Interviewer: What surface of the target does the binder cover?

Designer: The target is a DUF3833 domain-containing protein from Vibrionaceae. The binder covers a patch of strands and loops bearing aromatic and aliphatic side chains, along with a few charged ones. The structures and outcomes we discuss all come from computation, not measurement.

Interviewer: The target sequence is: MYIPRTHINNSNQKMHMPLYWLLMIWMVLLLNGCTTSIDDYQNAEPKFDLFKFFDGKTQAWGMVQDYKGQQIRRFDVKLNGVISGNQLVLTEDFVFDDSQTQQRIWTITKQPDGHYLGTADDVIGEAVGYEKGNALNWLYVLAMDVNGSTYHINFDDWMFYQNNNQLFNIAKMKKWGFTVGTVTLFFQK

The starting binder is: RRRRRRRRVRLELESDDGEEYDIDAVKDEDGNVDVKIKQEDGSESEVRATPNDDGDYDVETTPDDDDDEITNTIALYVAIVVFGFFDEEEEDD

Structure prediction before any mutation:
């Protein structure tokens, strides 16, 4: 009678299985903790409303850092937003630390589900924006001139609503999956 | 007047997937960029980026690190972004 008892009731085998599963769960949690998504902010307060914040005049101050974190440029922005229906036209007038100026005009359309599509002259295709809680994430591609050549730079652009008058903006510039630099802005309404 | 300057940079890159690369790169006076890439597993690659007539770079890996898309991409990043986009020409403000 060889079958049932000694092969089935090895209690050492049962004692090892819970630990094995706990270790696997722990490892999965570590692997998933490396990035942020817009869904992480869905319950964050205060709730951001892109159109409401940029309706009318806003001012911003910003800087560009390179891949090493060194500041390479500073700028001021005067913004004016005009809402018509589901569309916001946002004019940005930049003044850089070398006194150069630039204007960008965003045309931003709010979709029925609440996400945003944006276009501008230096944007390739459309910018896509998702807003949850106090956060907005934009993904877009800019055409940028560098030493007479044009490069397409991917922006992973985040806005964090502070209050009715103040907004933080932090964008990573990426090329080929590597960080080219970072743009940081503070908006004051 | 001709500038006879080699520029050298050492940096660490992290990809979006979290892979880390140790980079040692030299740009010579002709604009050629030699990039030594060390990966986390200790493997090493050398990639040479040579300016071409189109305003881009031709890349060549030496010797036996199979033409790897990531190491060629790193060399282009170094040549274009590190030495080109953030190029600190020796013209003072």
């Amino acid at each position: 009678m060889y079958i049932p008892r000694t092969h089935i009731n090895n209690s050492n085998q049962k004692m090892h299985m819970p630990l094995y599963w706990l270790l696997m769960i722990w490892m999965v949690l570590l692997l998933n903790g490396c990035t942020t998504s817009i869904d992480d902010y869905q319950n964050a307060e205060p709730k951001f409303d892109l159109f409401k914040f940029f309706d009318g005049k806003t001012q911003a101050w910003g800087m560009v850092q390179d891949y090493k974190g060194q500041q390479i440029r500073r700028f001021d922005v005067k913004l004016n937003g005009v809402i018509s229906g589901n569309q916001l036209v946002l004019t940005e007038d930049f003044v850089f630390d070398d006194s150069q100026t630039q204007q960008r005009i965003w045309t931003i359309t709010k979709q029925p589900d609440g996400h945003y599509l944006g276009t501008a002259d230096d944007v390739i295709g459309e910018a896509v924006g998702y807003e949850k809680g106090n956060a907005l994430n934009w993904l877009y591609v800019l055409a940028m001139d560098v030493n007479g050549s044009t490069y397409h730079i991917n922006f992973d652009d985040w806005m964090f609503y502070q209050n009715n008058n103040q907004l933080f903006n932090i964008a990573k510039m990426k090329k080929w999956g590597f960080t080219v630099g970072t743009v940081t802005l503070f908006f004051q309404k | 007047r001709r500038r006879r300057r080699r520029r050298r940079v050492r940096l660490e890159l992290e990809s979006d997937d979290g892979e880390e690369y140790d980079i040692d790169a030299v740009k010579d006076e002709d604009g050629n960029v030699d990039v030594k890439i060390k990966q986390e597993d200790g493997s090493e690659s050398e990639v040479r980026a040579t300016p071409n007539d189109d305003g881009d770079y031709d890349v060549e890996t030496t010797p036996d690190d199979d033409d790897d898309e990531i190491t060629n991409t790193i060399a282009l990043y170094v040549a274009i972004v590190v030495f080109g986009f953030f190029d600190e020409e020796e013209e003072d403000d």

How do they meet?

Designer: The binder's helix and the loop after it lie across target residues including Tyr67, Tyr151, Trp176, Phe178 and Val180. Two binder strands also reach Phe178. Each mutant is compared with the parent, meaning the best design so far.

Interviewer: Binder Phe86, just past the helix, touches target Asp66, Tyr67, Ile72 and Val180. How is binding affected by Phe86→Lys?

Designer: Negatively, in the prediction. The mutant has no reliable pose, so its contacts are unknown. A flexible, charged side chain is probably a poor replacement for a ring in this largely nonpolar spot.

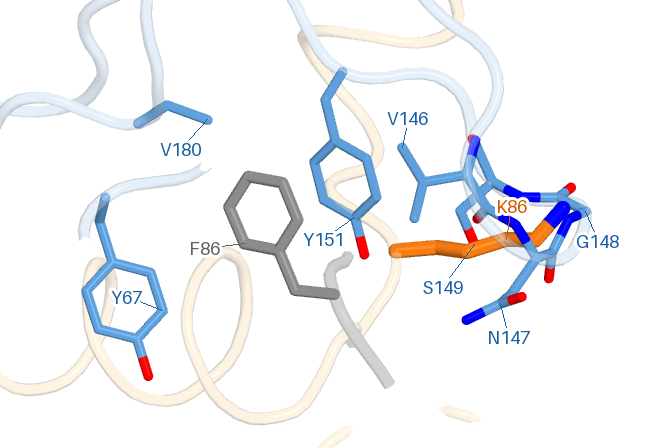
Phe86→Lys overlaid on the parent's pose near target Tyr67, Val146 and Val180, with the old side chain gray, the new one orange and target residues blue. These views use one predicted model apiece and draw its polar contacts as dashes; the description keeps to bonds found in a majority of the models.

Interviewer: Does Phe86→Ile, replacing the same ring, bring about stronger binding than the parent's?

Designer: No, predicted binding weakens, again without a trustworthy pose. Being hydrophobic is apparently not enough here. Both mutants suggest that the ring's breadth and flat shape matter, and Phe86 stays.

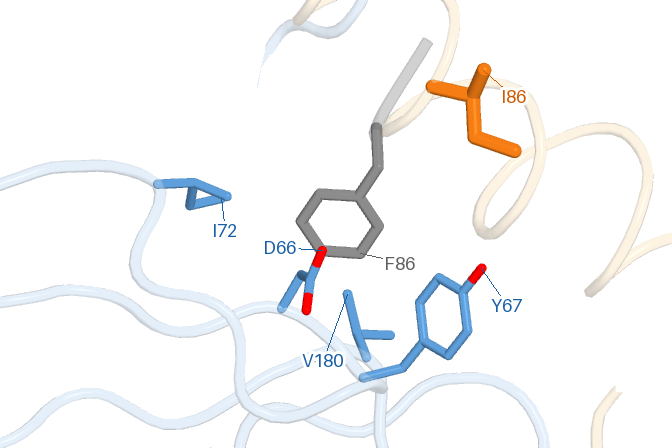
Phe86→Ile overlaid on the parent's pose, with target Asp66, Tyr67, Ile72 and Val180.

Interviewer: In the binder's helix, Ile80 rests against target Tyr151 and Trp176. Does Ile80→Val do anything to binding at all?

Designer: Yes, it is predicted to strengthen it. Valine keeps both contacts, and binder Phe85 now also reaches target Ile153. Removing one carbon may let the helix settle more snugly. This mutant becomes the parent.

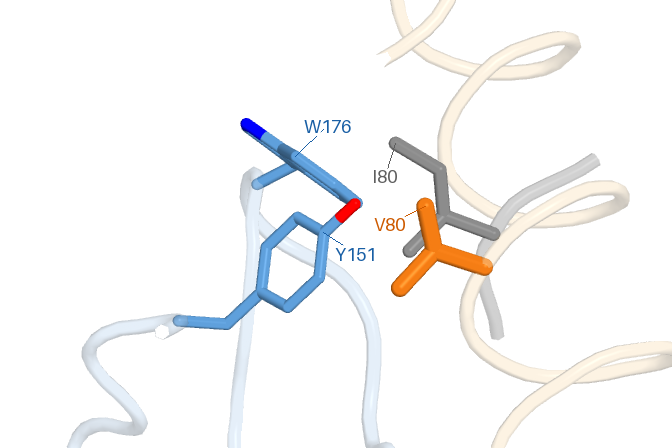
Ile80→Val beside target Tyr151 and Trp176.

Interviewer: Binder Phe85, at the helix's end, now touches target Met144, Val146, Tyr151, Ile153 and Val180. What is the effect of Phe85→Leu?

Designer: Predicted binding falls. Leucine retains only the Val146 contact, so it seems too small to span this broad hydrophobic patch. The parent keeps Phe85.

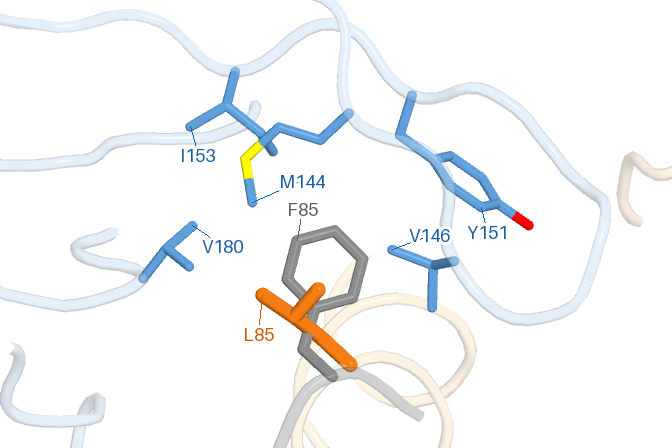
Phe85→Leu with target Met144, Val146, Tyr151, Ile153 and Val180.

Interviewer: Tyr77, in the binder's helix, lies against target Trp176 and Phe178 and hydrogen-bonds to the backbone of Thr179. Does Tyr77→Met give stronger binding?

Designer: No, modelled binding is far weaker, and no dependable pose emerges. Methionine offers neither an aromatic ring nor a hydroxyl, so it probably cannot reproduce that combination of packing and hydrogen bonding.

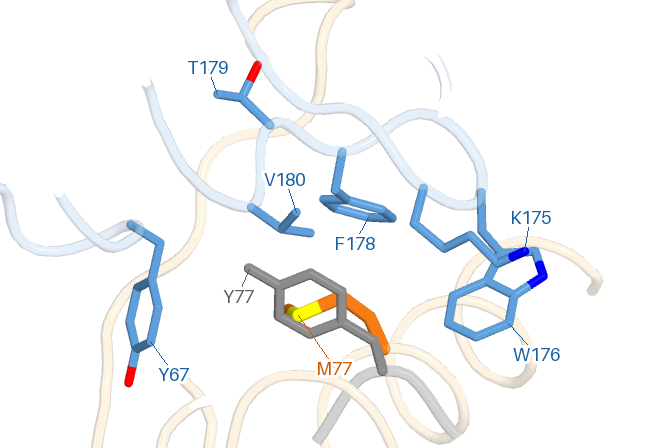
Tyr77→Met near target Trp176, Phe178, Thr179 and Val180.

Interviewer: Does replacing that same tyrosine through Tyr77→Val change binding?

Designer: Yes, it is predicted to weaken it greatly, and the placement is again uncertain. Valine also lacks the ring and hydroxyl, and it is shorter still. Since both mutants remove both features, we cannot say which matters more. Tyr77 stays.

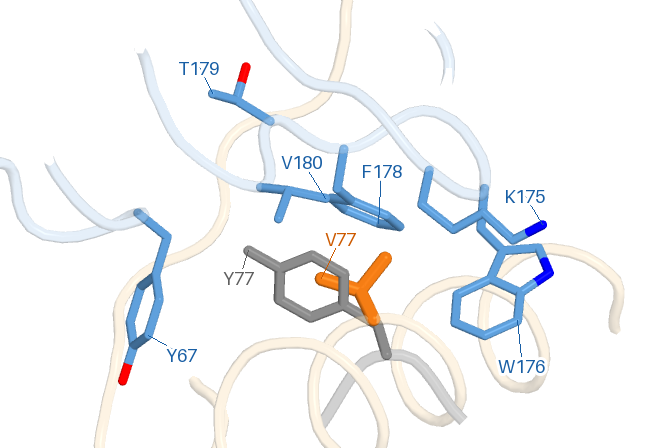
Tyr77→Val overlaid on the parent's pose near target Trp176, Phe178, Thr179 and Val180.

Interviewer: One helical turn earlier, binder Thr73 touches target Trp176. How does Thr73→Asn affect binding?

Designer: Very positively, according to the prediction. Asparagine still touches Trp176, while binder Tyr77 trades its packing against Trp176 for packing against target Thr179. Perhaps an amide suits the tryptophan better than branched threonine does, but the contacts don't explain so large a gain. The new parent carries Asn73 and Val80.

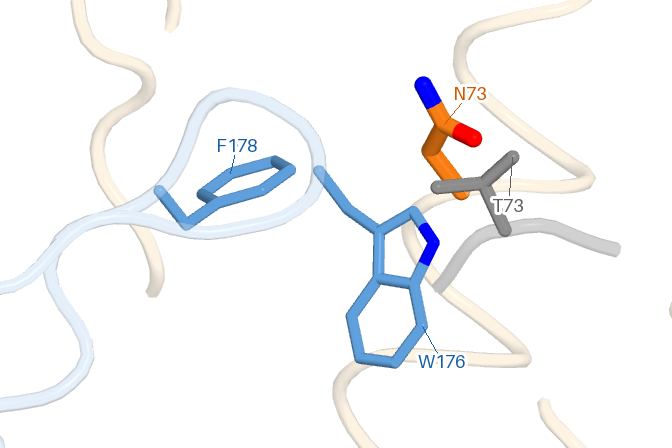
Thr73→Asn with target Trp176 and Phe178.

Interviewer: In a binder loop, Asp16 touches target Lys174 and Gly177, with a backbone-to-backbone hydrogen bond to Gly177. Does Asp16→Asn bind more strongly than the parent?

Designer: No, predicted binding roughly matches the parent's. Asparagine keeps those interactions, touches target Phe178, and adds hydrogen bonds to Gly177's backbone and to Thr179. Those bonds may merely replace ones made with water, and the charge seems dispensable. Asp16 remains.

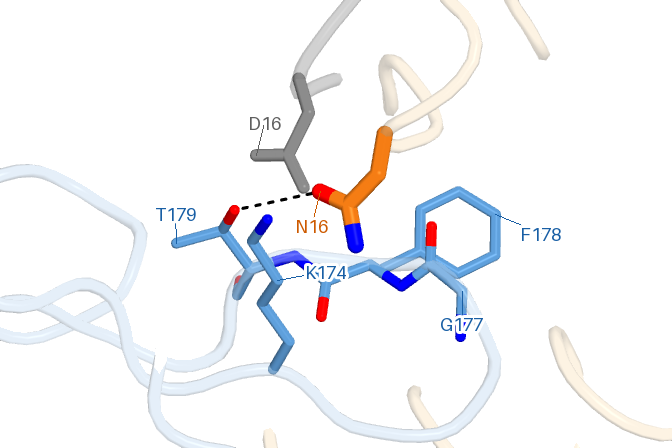
Asp16→Asn with target Lys174, Gly177, Phe178 and Thr179.

Interviewer: Next door, on the binder's first strand, Ser15 contacts target Phe178. Does Ser15→Val make any difference?

Designer: Yes, computed binding drops sharply. Valine still meets Phe178, but binder Asp16 loses its contact with target Lys174 and its backbone bond to Gly177, while binder Leu11 parts from target Tyr67. The branched side chain may push the strand and loop out of position. Ser15 is kept.

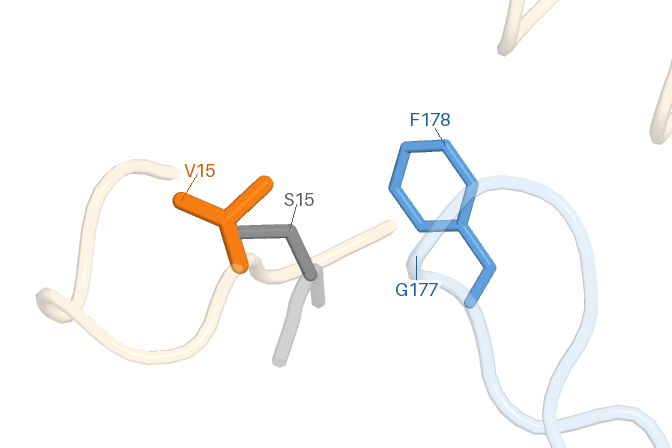
Ser15→Val next to target Gly177 and Phe178.

Interviewer: Asp24, on the binder's second strand, has no lasting contact with the target. How is binding affected by Asp24→Glu?

Designer: It isn't, really, in the prediction. Glutamate makes no lasting contact either. Lengthening an acid away from the interface presumably changes little, and the parent stands.

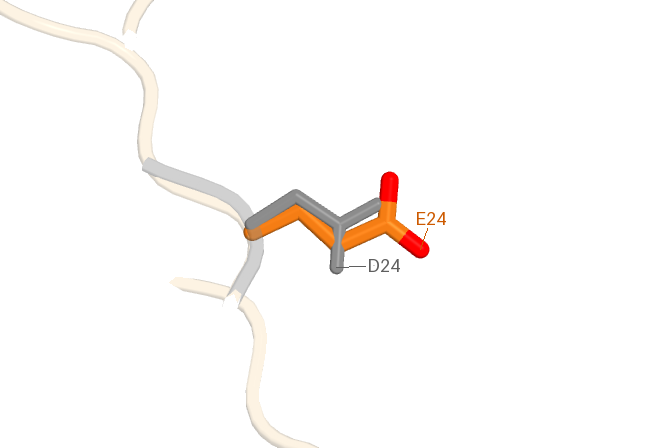
Asp24→Glu, with no target residue close enough to be drawn.

Interviewer: In the loop after the binder's helix, Glu88 forms a salt bridge with target Lys68 but also sits near the like charge of Asp66. Does Glu88→Asp strengthen binding?

Designer: No, modelled binding is about level with the parent's. The shorter aspartate has no persistent target contact. Losing an attraction and a repulsion together may cancel out, or both may be weak. Glu88 stays.

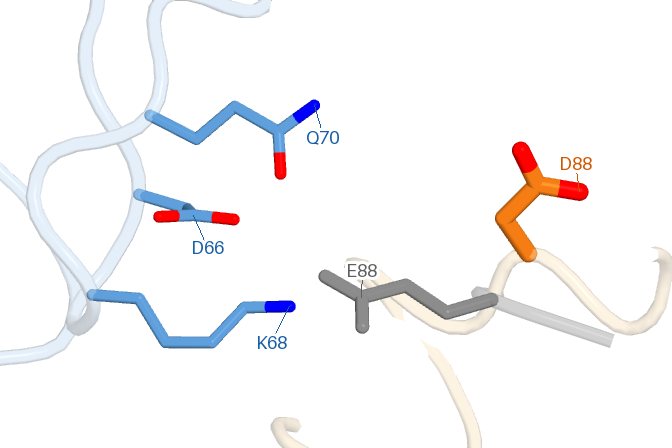
Glu88→Asp near target Asp66, Lys68 and Gln70.

Interviewer: Back to binder Val80, against target Tyr151 and Trp176. Does Val80→Leu do anything to binding?

Designer: Yes, it is expected to weaken it. Leucine touches the same rings, but binder Phe85 loses target Ile153 and Val180 while picking up Trp176, and binder Phe86 also loses Val180. The extra bulk plausibly displaces the end of the helix, so valine is retained.

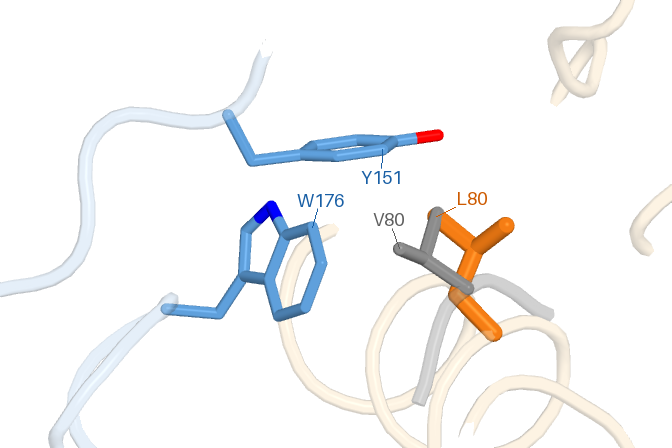
Val80→Leu beside target Tyr151 and Trp176.

Interviewer: Val82, in the binder's helix, leans on target Tyr67. What does Val82→Asn do to binding?

Designer: It lowers it greatly in the prediction. Asparagine still touches Tyr67 and even hydrogen-bonds to it, yet binder Phe86 loses Tyr67 and binder Phe85 loses target Val180. A polar group here seems to disturb the surrounding nonpolar packing by more than its bond repays. Val82 remains.

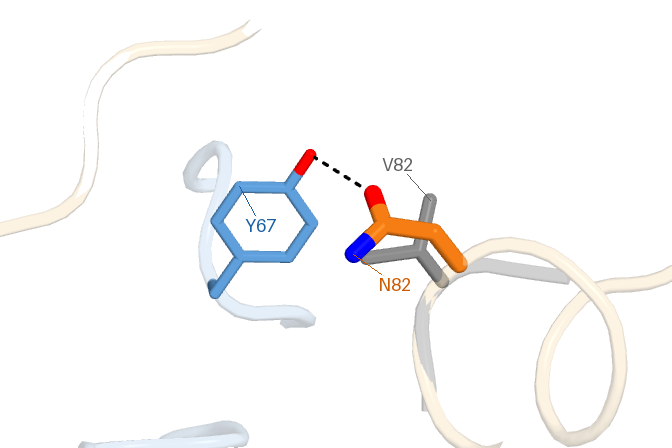
Val82→Asn next to target Tyr67.

Interviewer: On the binder's second strand, Tyr21 sits against target Phe178. Does Tyr21→Arg bring about stronger binding?

Designer: No, predicted binding weakens. Arginine finds no stable contact. Binder Asp16 gains a salt bridge with target Lys174 but loses its packing against Lys174 and Gly177, along with the backbone bond. The tyrosine probably both covers Phe178 and helps position that loop, so it stays.

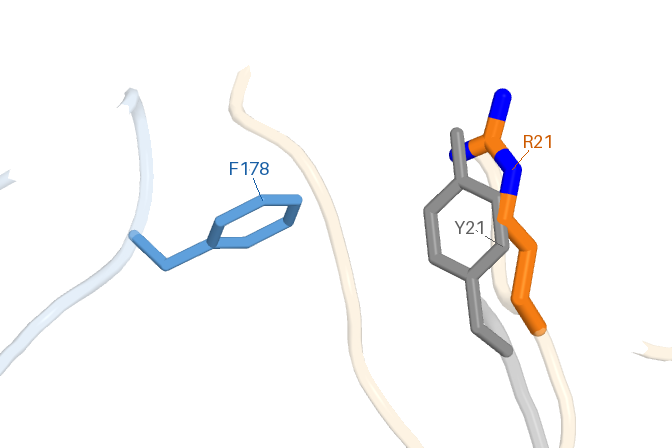
Tyr21→Arg near target Phe178.

Interviewer: Does Val80→Met, again where the binder meets target Tyr151 and Trp176, alter binding?

Designer: Yes, modelled binding is weaker. Methionine keeps both contacts, but binder Phe85 loses target Ile153 and Val180, and binder Tyr77 shifts from target Thr179 back to Trp176. Isoleucine, leucine and methionine are all larger than valine, and none leaves Phe85 touching Ile153, which suggests that space here is tight.

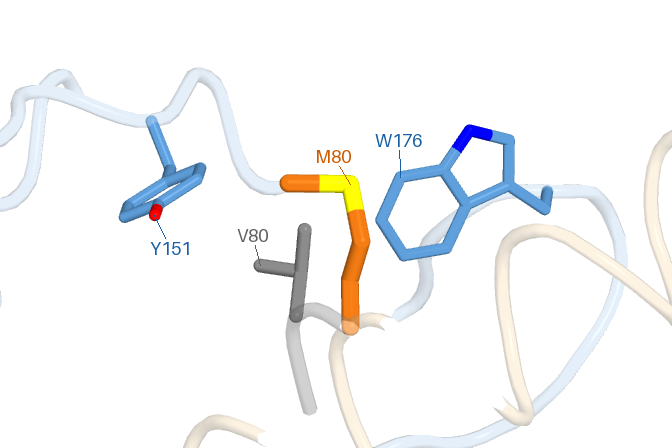
Val80→Met beside target Tyr151 and Trp176.

Interviewer: Which design comes out best overall?

Designer: The one carrying Thr73→Asn and Ile80→Val. It is predicted to bind far better than the starting binder, and its interface is modelled with confidence. Its sequence is: RRRRRRRRVRLELESDDGEEYDIDAVKDEDGNVDVKIKQEDGSESEVRATPNDDGDYDVETTPDDDDDEITNNIALYVAVVVFGFFDEEEEDD

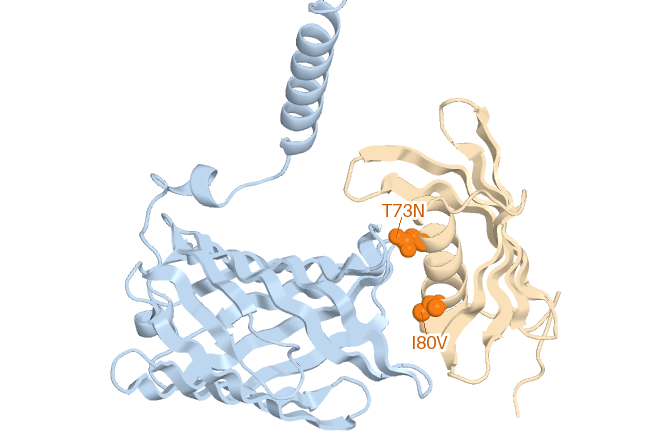
The final complex, with the target pale blue, the binder pale orange and the side chains changed by Thr73→Asn and Ile80→Val as orange spheres.

Interviewer: So what does this target want from a binder?

Designer: The predictions favor aromatic residues at the binder's main contact points. Tyr77 packs along target Phe178, Thr179 and Val180 and bonds to the backbone there. Phe85 spans target Val146, Tyr151, Ile153 and Val180, Phe86 meets target Tyr67, Ile72 and Val180, and Tyr21 covers target Phe178.

Around those rings, they favor compact binder side chains: serine at 15 beside target Phe178, asparagine at 73 against Trp176, valine at 80 against Tyr151 and Trp176, and nonpolar valine at 82 against Tyr67. Binder positions 16, 24 and 88 tolerate the conservative substitutions tried.

The predictions argue against swapping the rings for aliphatic or charged side chains, adding bulk at 15 or 80, or making 82 polar. An extra hydrogen bond or salt bridge appears to be a poor trade when it costs the packing nearby.